# Editing a minibinder against GMP synthase

The target is GMP synthase (glutamine-hydrolyzing) from Eubacteriales.

Target sequence: MEAVRESDAILREEFARAGLDKKVWQYFTVVPDFKSVGMKNNARVFEYMVIIRVINTVDAMTASVEKVDWDVLERITERILAEVENVNRVCYDMSPKPPATIEFE

Starting binder, 78 residues: MTREEFVRRVIRTARFYLATDSPRKKDTFLESFRSLGDRYLGEEFADDERIGNFAFRAIELGKNGELSEESVNRLLDQ

The two are predicted to dock like this:
């Protein structure tokens, strides 16, 4: 679970830099328990992905996806891929509640 | 973070830095060096100047084709 803690710290630092920590209801990273394929030294490697989840609500029973500025998402992605070991992919969860839940488990 | 983890992450960050011509992305990766230094060395990187010097020396190793676990460990020993 080192990857989830490190990626979450990066997300929070960059959100604070952008002032988003004061504007959104919940934001966090998720590291699913499966790996994605990548290439390293002409060989396939399997590393984790990080999913960024950023949501707002008006009634606590629904959640909408925050439209985070592309520049902010790019910087977060670049830092995660450089700084967090064993991660080769970063995704953004575009799913509202409903039909999704906030949590992945 | 272990020394081995730090060395690997420095190498990867230096390679990302060198792989782009974008000033904005280069700035992002300089911040990555600072963050890695803070997490690994703490009080031994007492100011931004020492962290910046280490980062630029690692980048120079990469420019010269000398970036490796051995060479980065030598920088740490200095």

Every structure and binding outcome here is a prediction, with no experimental measurement behind it.

## 1. Arg12→Ala

Given Arg12→Ala, the model expected much weaker binding than for the starting design, our first template. In the binder's first helix, Arg12 had hydrogen-bonded to the backbone of target Ala82 and Val84 and rested against Glu85. Alanine has neither the reach nor the side-chain donors to do this, which may be why the variant found no reliable placement on the target. The template kept arginine.

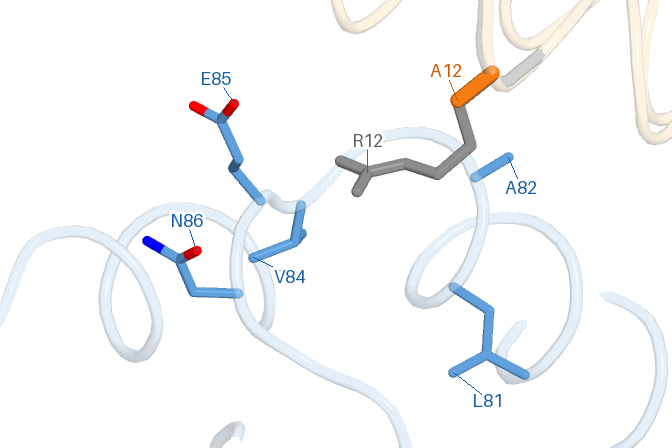
Arg12→Ala laid onto the template's pose, with the old side chain in gray, the new one in orange and target Leu81, Ala82, Val84, Glu85 and Asn86 in blue. Only one of the repeated predictions is pictured each time, with dashes for its possible hydrogen bonds; the text counts only contacts that most of the models share.

## 2. Phe29→Tyr

In the modelled complex, the Phe29→Tyr variant bound more favorably than the template. This ring in the binder's second helix lay against target Glu78 and Ala82 both before and after the edit, so the contacts did not explain the gain. Tyrosine's hydroxyl plausibly suited the edge of an acidic surface while the ring preserved the packing. This variant became the template.

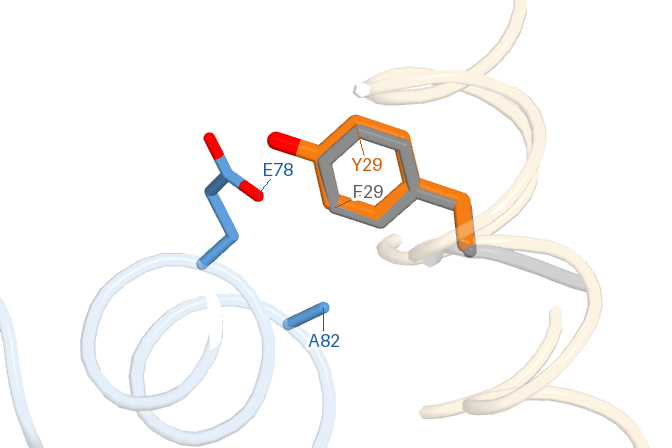
Phe29→Tyr beside target Glu78 and Ala82.

## 3. Arg24→Lys

Arg24→Lys made the binder less sticky toward the target in the prediction. From the second helix, Arg24 had formed salt bridges with target Glu74 and Glu78, whereas lysine paired with Asp71 and Glu74. Binder Lys25 picked up Glu78, but binder Thr28 lost its hydrogen bond to it. Arginine's broad, forked tip may have served this acidic cluster better than lysine's single amine. The edit was dropped.

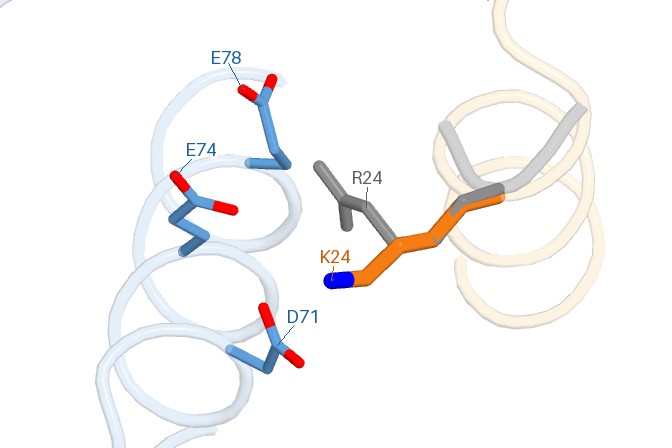
Arg24→Lys among target Asp71, Glu74 and Glu78.

## 4. Arg12→Leu

With the template as the baseline, Arg12→Leu sharply lowered predicted affinity. The template's arginine donated hydrogen bonds to the backbone of target Leu81 and Ala82 and leaned on Glu85. With leucine, the model could not settle on a binding arrangement. Since a larger hydrophobic group fared as poorly as alanine, the position probably needed arginine's long reach and polar tip. Arg12 stayed.

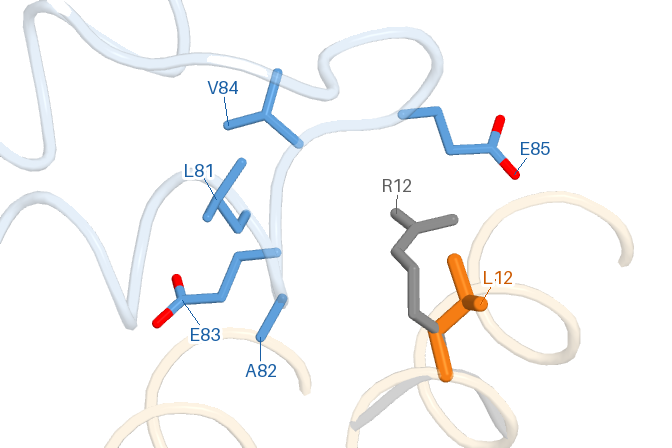
Leu12 from Arg12→Leu, overlaid on the template's pose near target residues Leu81 through Glu85.

## 5. Lys25→Arg

The Lys25→Arg variant was predicted to bind more loosely than the template. Lys25, in the second helix, had only grazed target Glu78, while arginine lay against it and formed a salt bridge. That looked like an upgrade, so the contacts left the loss unexplained. An extra charge pair is no guarantee of a better interface, and lysine was retained.

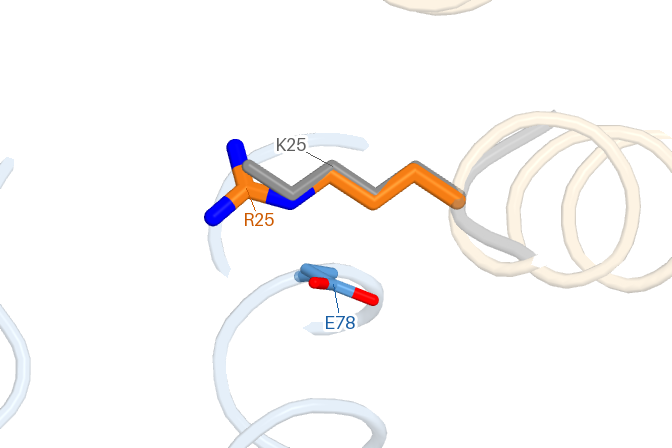
Lys25→Arg next to target Glu78.

## 6. Phe16→Leu

Given Phe16→Leu, the model expected essentially unaltered binding. In the first helix, Phe16 had covered target Leu81 and Ala82, a small hydrophobic patch amid many charges. Leucine reached only Ala82, but that much nonpolar contact was apparently enough. With nothing gained, the template kept phenylalanine.

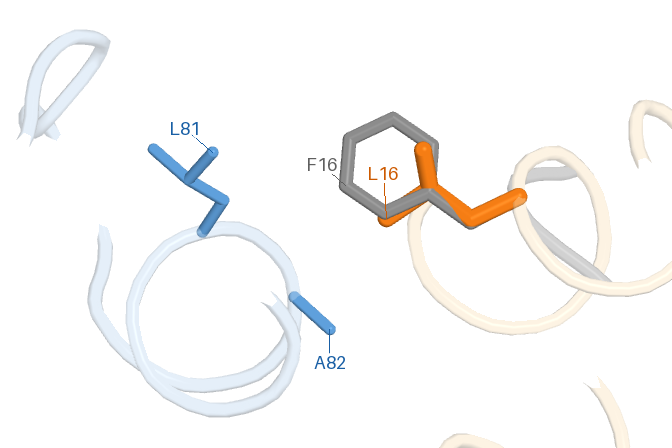
Phe16→Leu facing target Leu81 and Ala82.

## 7. Thr13→Asp and Ser35→Lys

In the modelled complex, the variant with Thr13→Asp and Ser35→Lys bound far less favorably than the template. Thr13, in the first helix, had just brushed target Ala82, and Ser35, in the second, had hydrogen-bonded to target Arg79 and Glu83. The variant had no dependable docked position.

Aspartate may have been costly beside a nonpolar patch, or lysine may have crowded and repelled Arg79. The two effects could not be separated, and neither edit was kept.

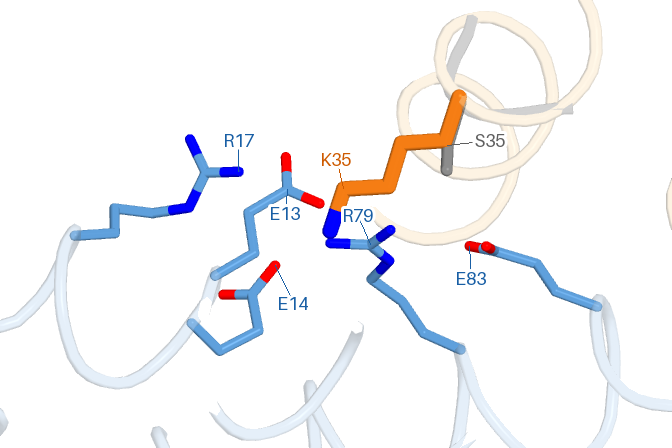
Ser35→Lys laid onto the template's pose near target Glu13, Glu14, Arg17, Arg79 and Glu83.

## 8. Glu5→Asp

Glu5→Asp left the binder's predicted grip on the target about the same. Early in the first helix, Glu5 had sat near target Glu2 and Glu85, which share its negative charge. The shorter aspartate made no lasting contact.

Elsewhere in the binder, Arg12 gained a salt bridge to target Glu85 as Arg9 lost its packing there, and Lys25 and Thr28 settled against target Glu78 and Arg75. Shortening the acid while keeping its charge seemed to achieve little, and the template was unchanged.

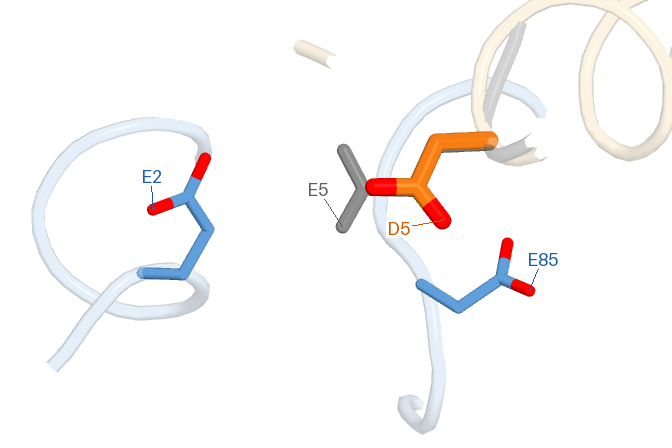
Glu5→Asp with target Glu2 and Glu85.

## 9. Glu5→Ser

With the template as the baseline, Glu5→Ser raised predicted affinity. Where glutamate had faced the like charges of target Glu2 and Glu85, serine formed a hydrogen bond with Glu85. Aspartate had only drawn the charge back, so the benefit likely came from removing it, from adding a donor, or from both. Ser5 joined Tyr29 in the template.

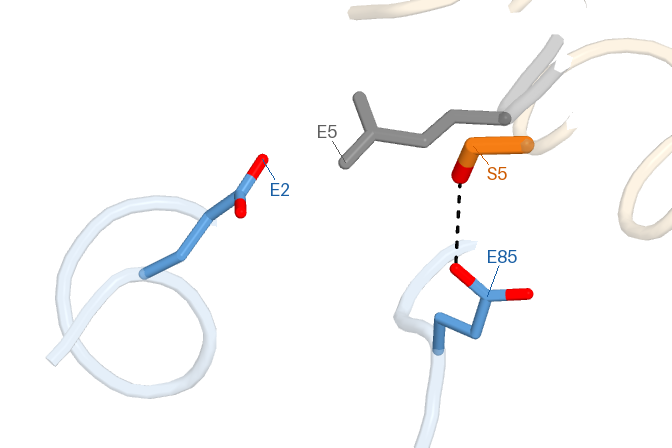
Glu5→Ser near target Glu2 and Glu85.

## 10. Phe16→Ala

The Phe16→Ala variant was computed to be a looser binder than the template. Phenylalanine's contacts with target Leu81 and Ala82 disappeared, and alanine made no consistent replacement. A new salt bridge between binder Asp27 and target Arg75 did not make up the difference. Together with the tolerated leucine, this suggested that position 16 needed enough hydrophobic bulk to reach the patch, though not necessarily a ring. Phe16 stayed.

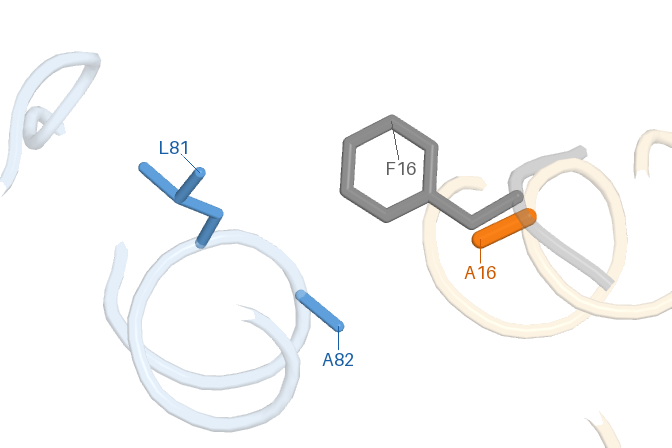
Phe16→Ala opposite target Leu81 and Ala82.

## 11. Arg9→Tyr and Glu31→Ser

Given Arg9→Tyr and Glu31→Ser together, the model expected greatly diminished binding. Arg9, in the first helix, had formed salt bridges with target Glu2 and Glu6 and a hydrogen bond to the backbone of Glu83. Glu31, in the second, had paired with target Arg17.

No trustworthy complex emerged for the variant. Each edit removed a charge that complemented the target, so either or both could have been responsible. Both were discarded.

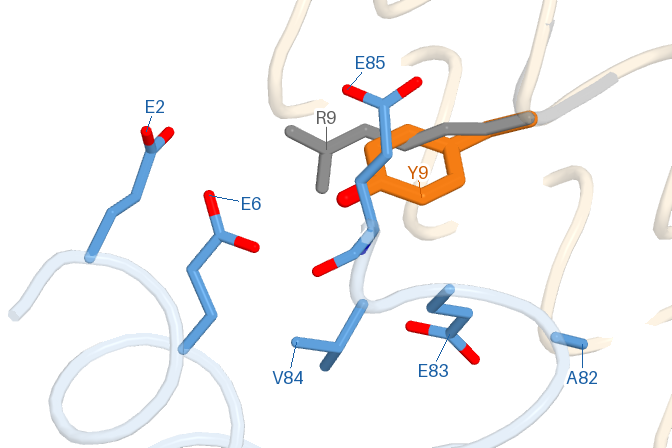
Arg9→Tyr overlaid on the template's pose, with target Glu2, Glu6 and Ala82 through Glu85.

## 12. Phe54→Leu

In the modelled complex, the Phe54→Leu variant bound about as favorably as the template. Position 54 lay in the binder's third helix, where neither side chain made sustained contact with the target. Binder Arg12 did shift, trading the backbone of target Val84 for that of Val87 and gaining a salt bridge to Glu47. A conservative edit away from the interface apparently mattered little, and it was not carried forward.

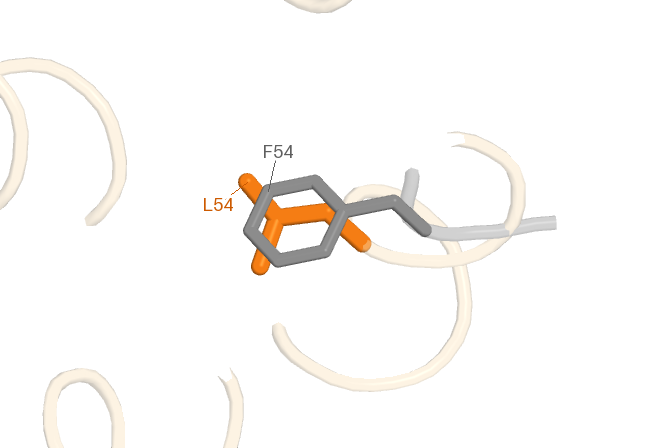
Phe54→Leu, with no target residue close enough to be drawn.

## 13. Lys25→Phe

Lys25→Phe made the binder much less sticky toward the target in the prediction. The ring pressed against target Glu78, which lysine had only skimmed. Binder Tyr29 gained a hydrogen bond to Glu78, but binder Arg24 and Thr28 lost their bonds to it. Arg12 shifted as in the previous variant.

A bulky, uncharged ring probably disturbed the polar network around this glutamate. Arginine had also fared worse here, so size may have mattered as well as charge. Lys25 remained.

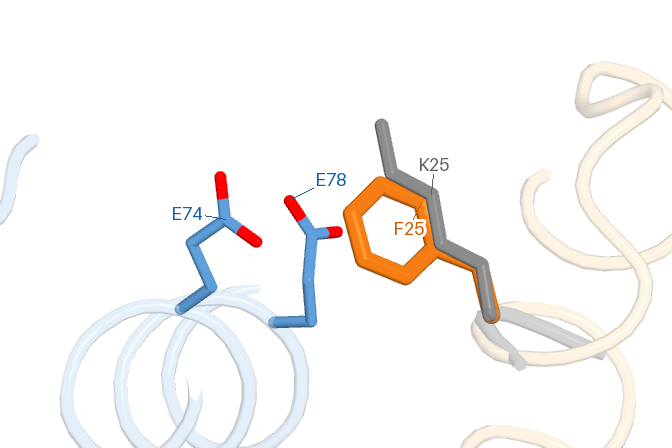
Lys25→Phe by target Glu74 and Glu78.

## 14. Leu36→Phe

With the template as the baseline, Leu36→Phe lowered predicted affinity by a wide margin. Both side chains lay against target Glu83 from the second helix, so the contacts offered no explanation. One possibility was that the larger, stiffer ring fitted poorly where binder Ser32 and Ser35 also converged on Glu83. The template kept leucine.

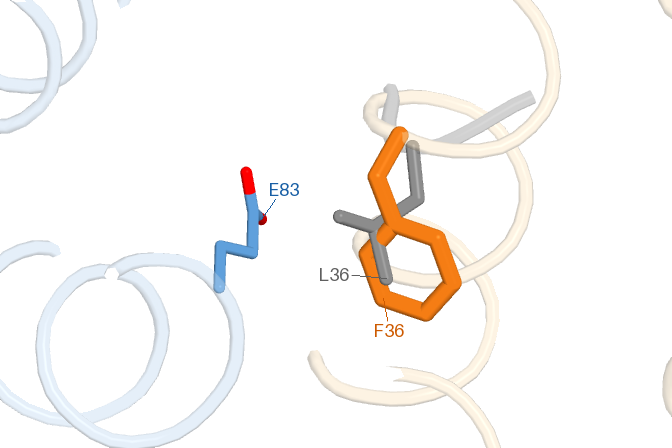
Leu36→Phe against target Glu83.

## 15. Arg9→Lys

The Arg9→Lys variant was predicted to bind far more loosely than the template. Lysine kept the salt bridge to target Glu6 and the hydrogen bond to the Glu83 backbone, and it touched Glu85, but it lost Glu2. Binder Ser5 and Ser35 also lost their hydrogen bonds to target Glu85 and Glu83, despite some new contacts from binder Arg8 and Arg12.

Positive charge alone was evidently not enough. Arginine's ability to engage several acceptors at once may have held this region together, and Arg9 stayed.

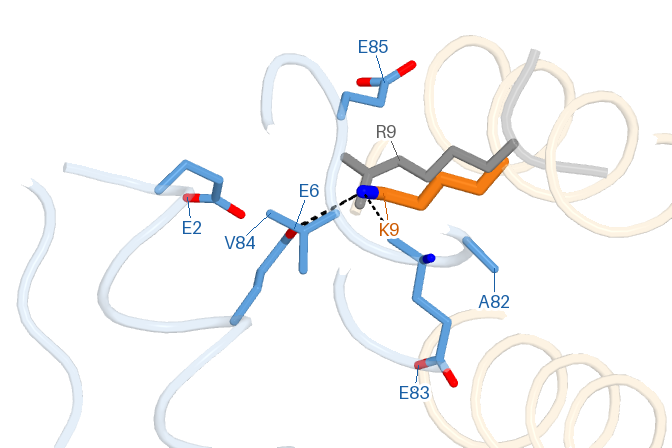
Arg9→Lys among target Glu2, Glu6 and Ala82 through Glu85.

## 16. Phe6→Tyr and Thr28→Ile

Given Phe6→Tyr and Thr28→Ile together, the model expected improved binding. Position 6, in the first helix, had no stable target contact with either ring. In the second helix, Thr28 had hydrogen-bonded to target Arg75 and Glu78, and isoleucine instead nestled against Arg75.

Binder Arg12 gained a salt bridge to target Glu47, packed against Ala82 and exchanged the Val84 backbone for Val87, while binder Arg24 lost its bridge to Glu78. Isoleucine may have suited the nonpolar stem of Arg75, but neither edit was tried alone, so neither could take the credit. Both entered the template.

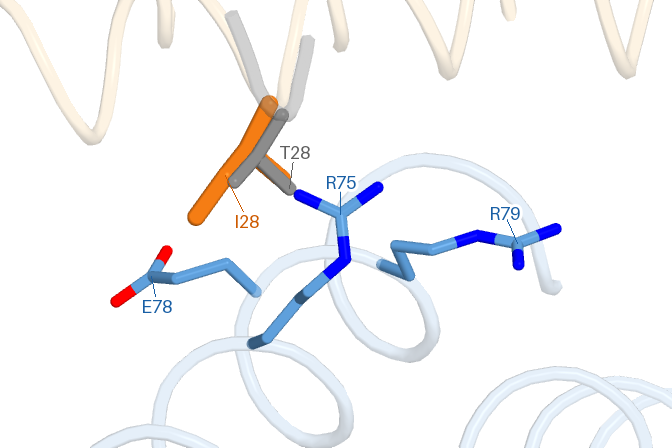
Thr28→Ile beside target Arg75, Glu78 and Arg79.

## 17. Arg24→Asp and Lys25→Glu

In the modelled complex, the variant with Arg24→Asp and Lys25→Glu bound much less favorably than the template. Arg24 had contacted target Asp71, including its backbone, and paired with Glu74, while Lys25 now formed a salt bridge with Glu78. With both charges reversed, the binder found no convincing way to dock. Repulsion from this acidic stretch was the likely cause, though each edit's share was unknown. Neither was kept.

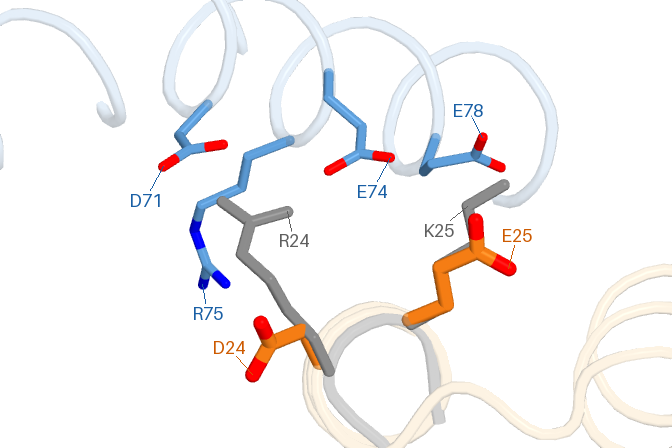
Arg24→Asp and Lys25→Glu laid onto the template's pose near target Asp71, Glu74, Arg75 and Glu78.

## The final design

The best design was variant 16, which carried Glu5→Ser, Phe6→Tyr, Thr28→Ile and Phe29→Tyr. It was predicted to bind far better than the starting design, with a confidently modelled interface in which binder Tyr29 also hydrogen-bonded to target Glu78.

Final sequence: MTRESYVRRVIRTARFYLATDSPRKKDIYLESFRSLGDRYLGEEFADDERIGNFAFRAIELGKNGELSEESVNRLLDQ

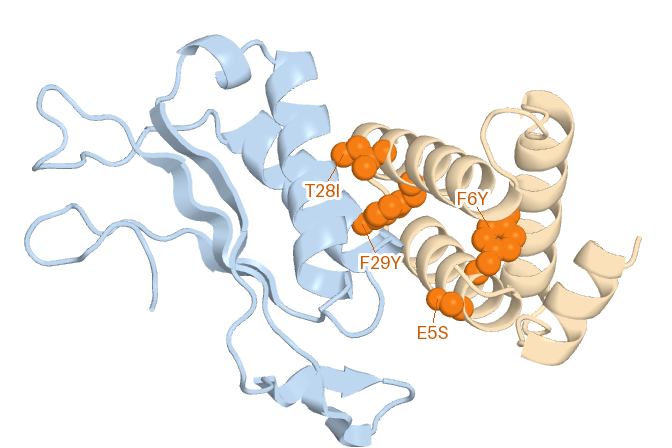
The whole final complex, with the target in pale blue, the binder in pale orange and the side chains that differ from the start as orange spheres.

## What this target wants from a binder

The predictions favored two binder helices presenting positive charges and hydrogen-bond donors to a largely acidic surface. In the first helix, they favored arginine at position 9, for target Glu6 and the Glu83 backbone, and at position 12, for Glu47 and the backbone around Leu81 and Val87. A small, neutral donor at position 5 suited target Glu85, which binder Arg8 also engaged. Position 16 called for a sizeable hydrophobic side chain, phenylalanine or leucine, over the Leu81 and Ala82 patch.

In the second helix, the predictions favored Arg24 and Lys25 facing target Asp71, Glu74 and Glu78, and Tyr29 against Glu78 and Ala82. Ile28 on target Arg75 was favored only as tested, together with Tyr6. Binder Ser32, Ser35 and Leu36 surrounded target Glu83, while binder Glu31 paired with Arg17 and Arg75, and binder Arg39 with Glu6.

The predictions argued against acids facing the target's acidic clusters, nonpolar replacements for Arg12, shrinking position 16 to alanine, and phenylalanine at 25 or 36. They also warned against treating lysine and arginine as interchangeable, since that swap weakened predicted binding at positions 9, 24 and 25.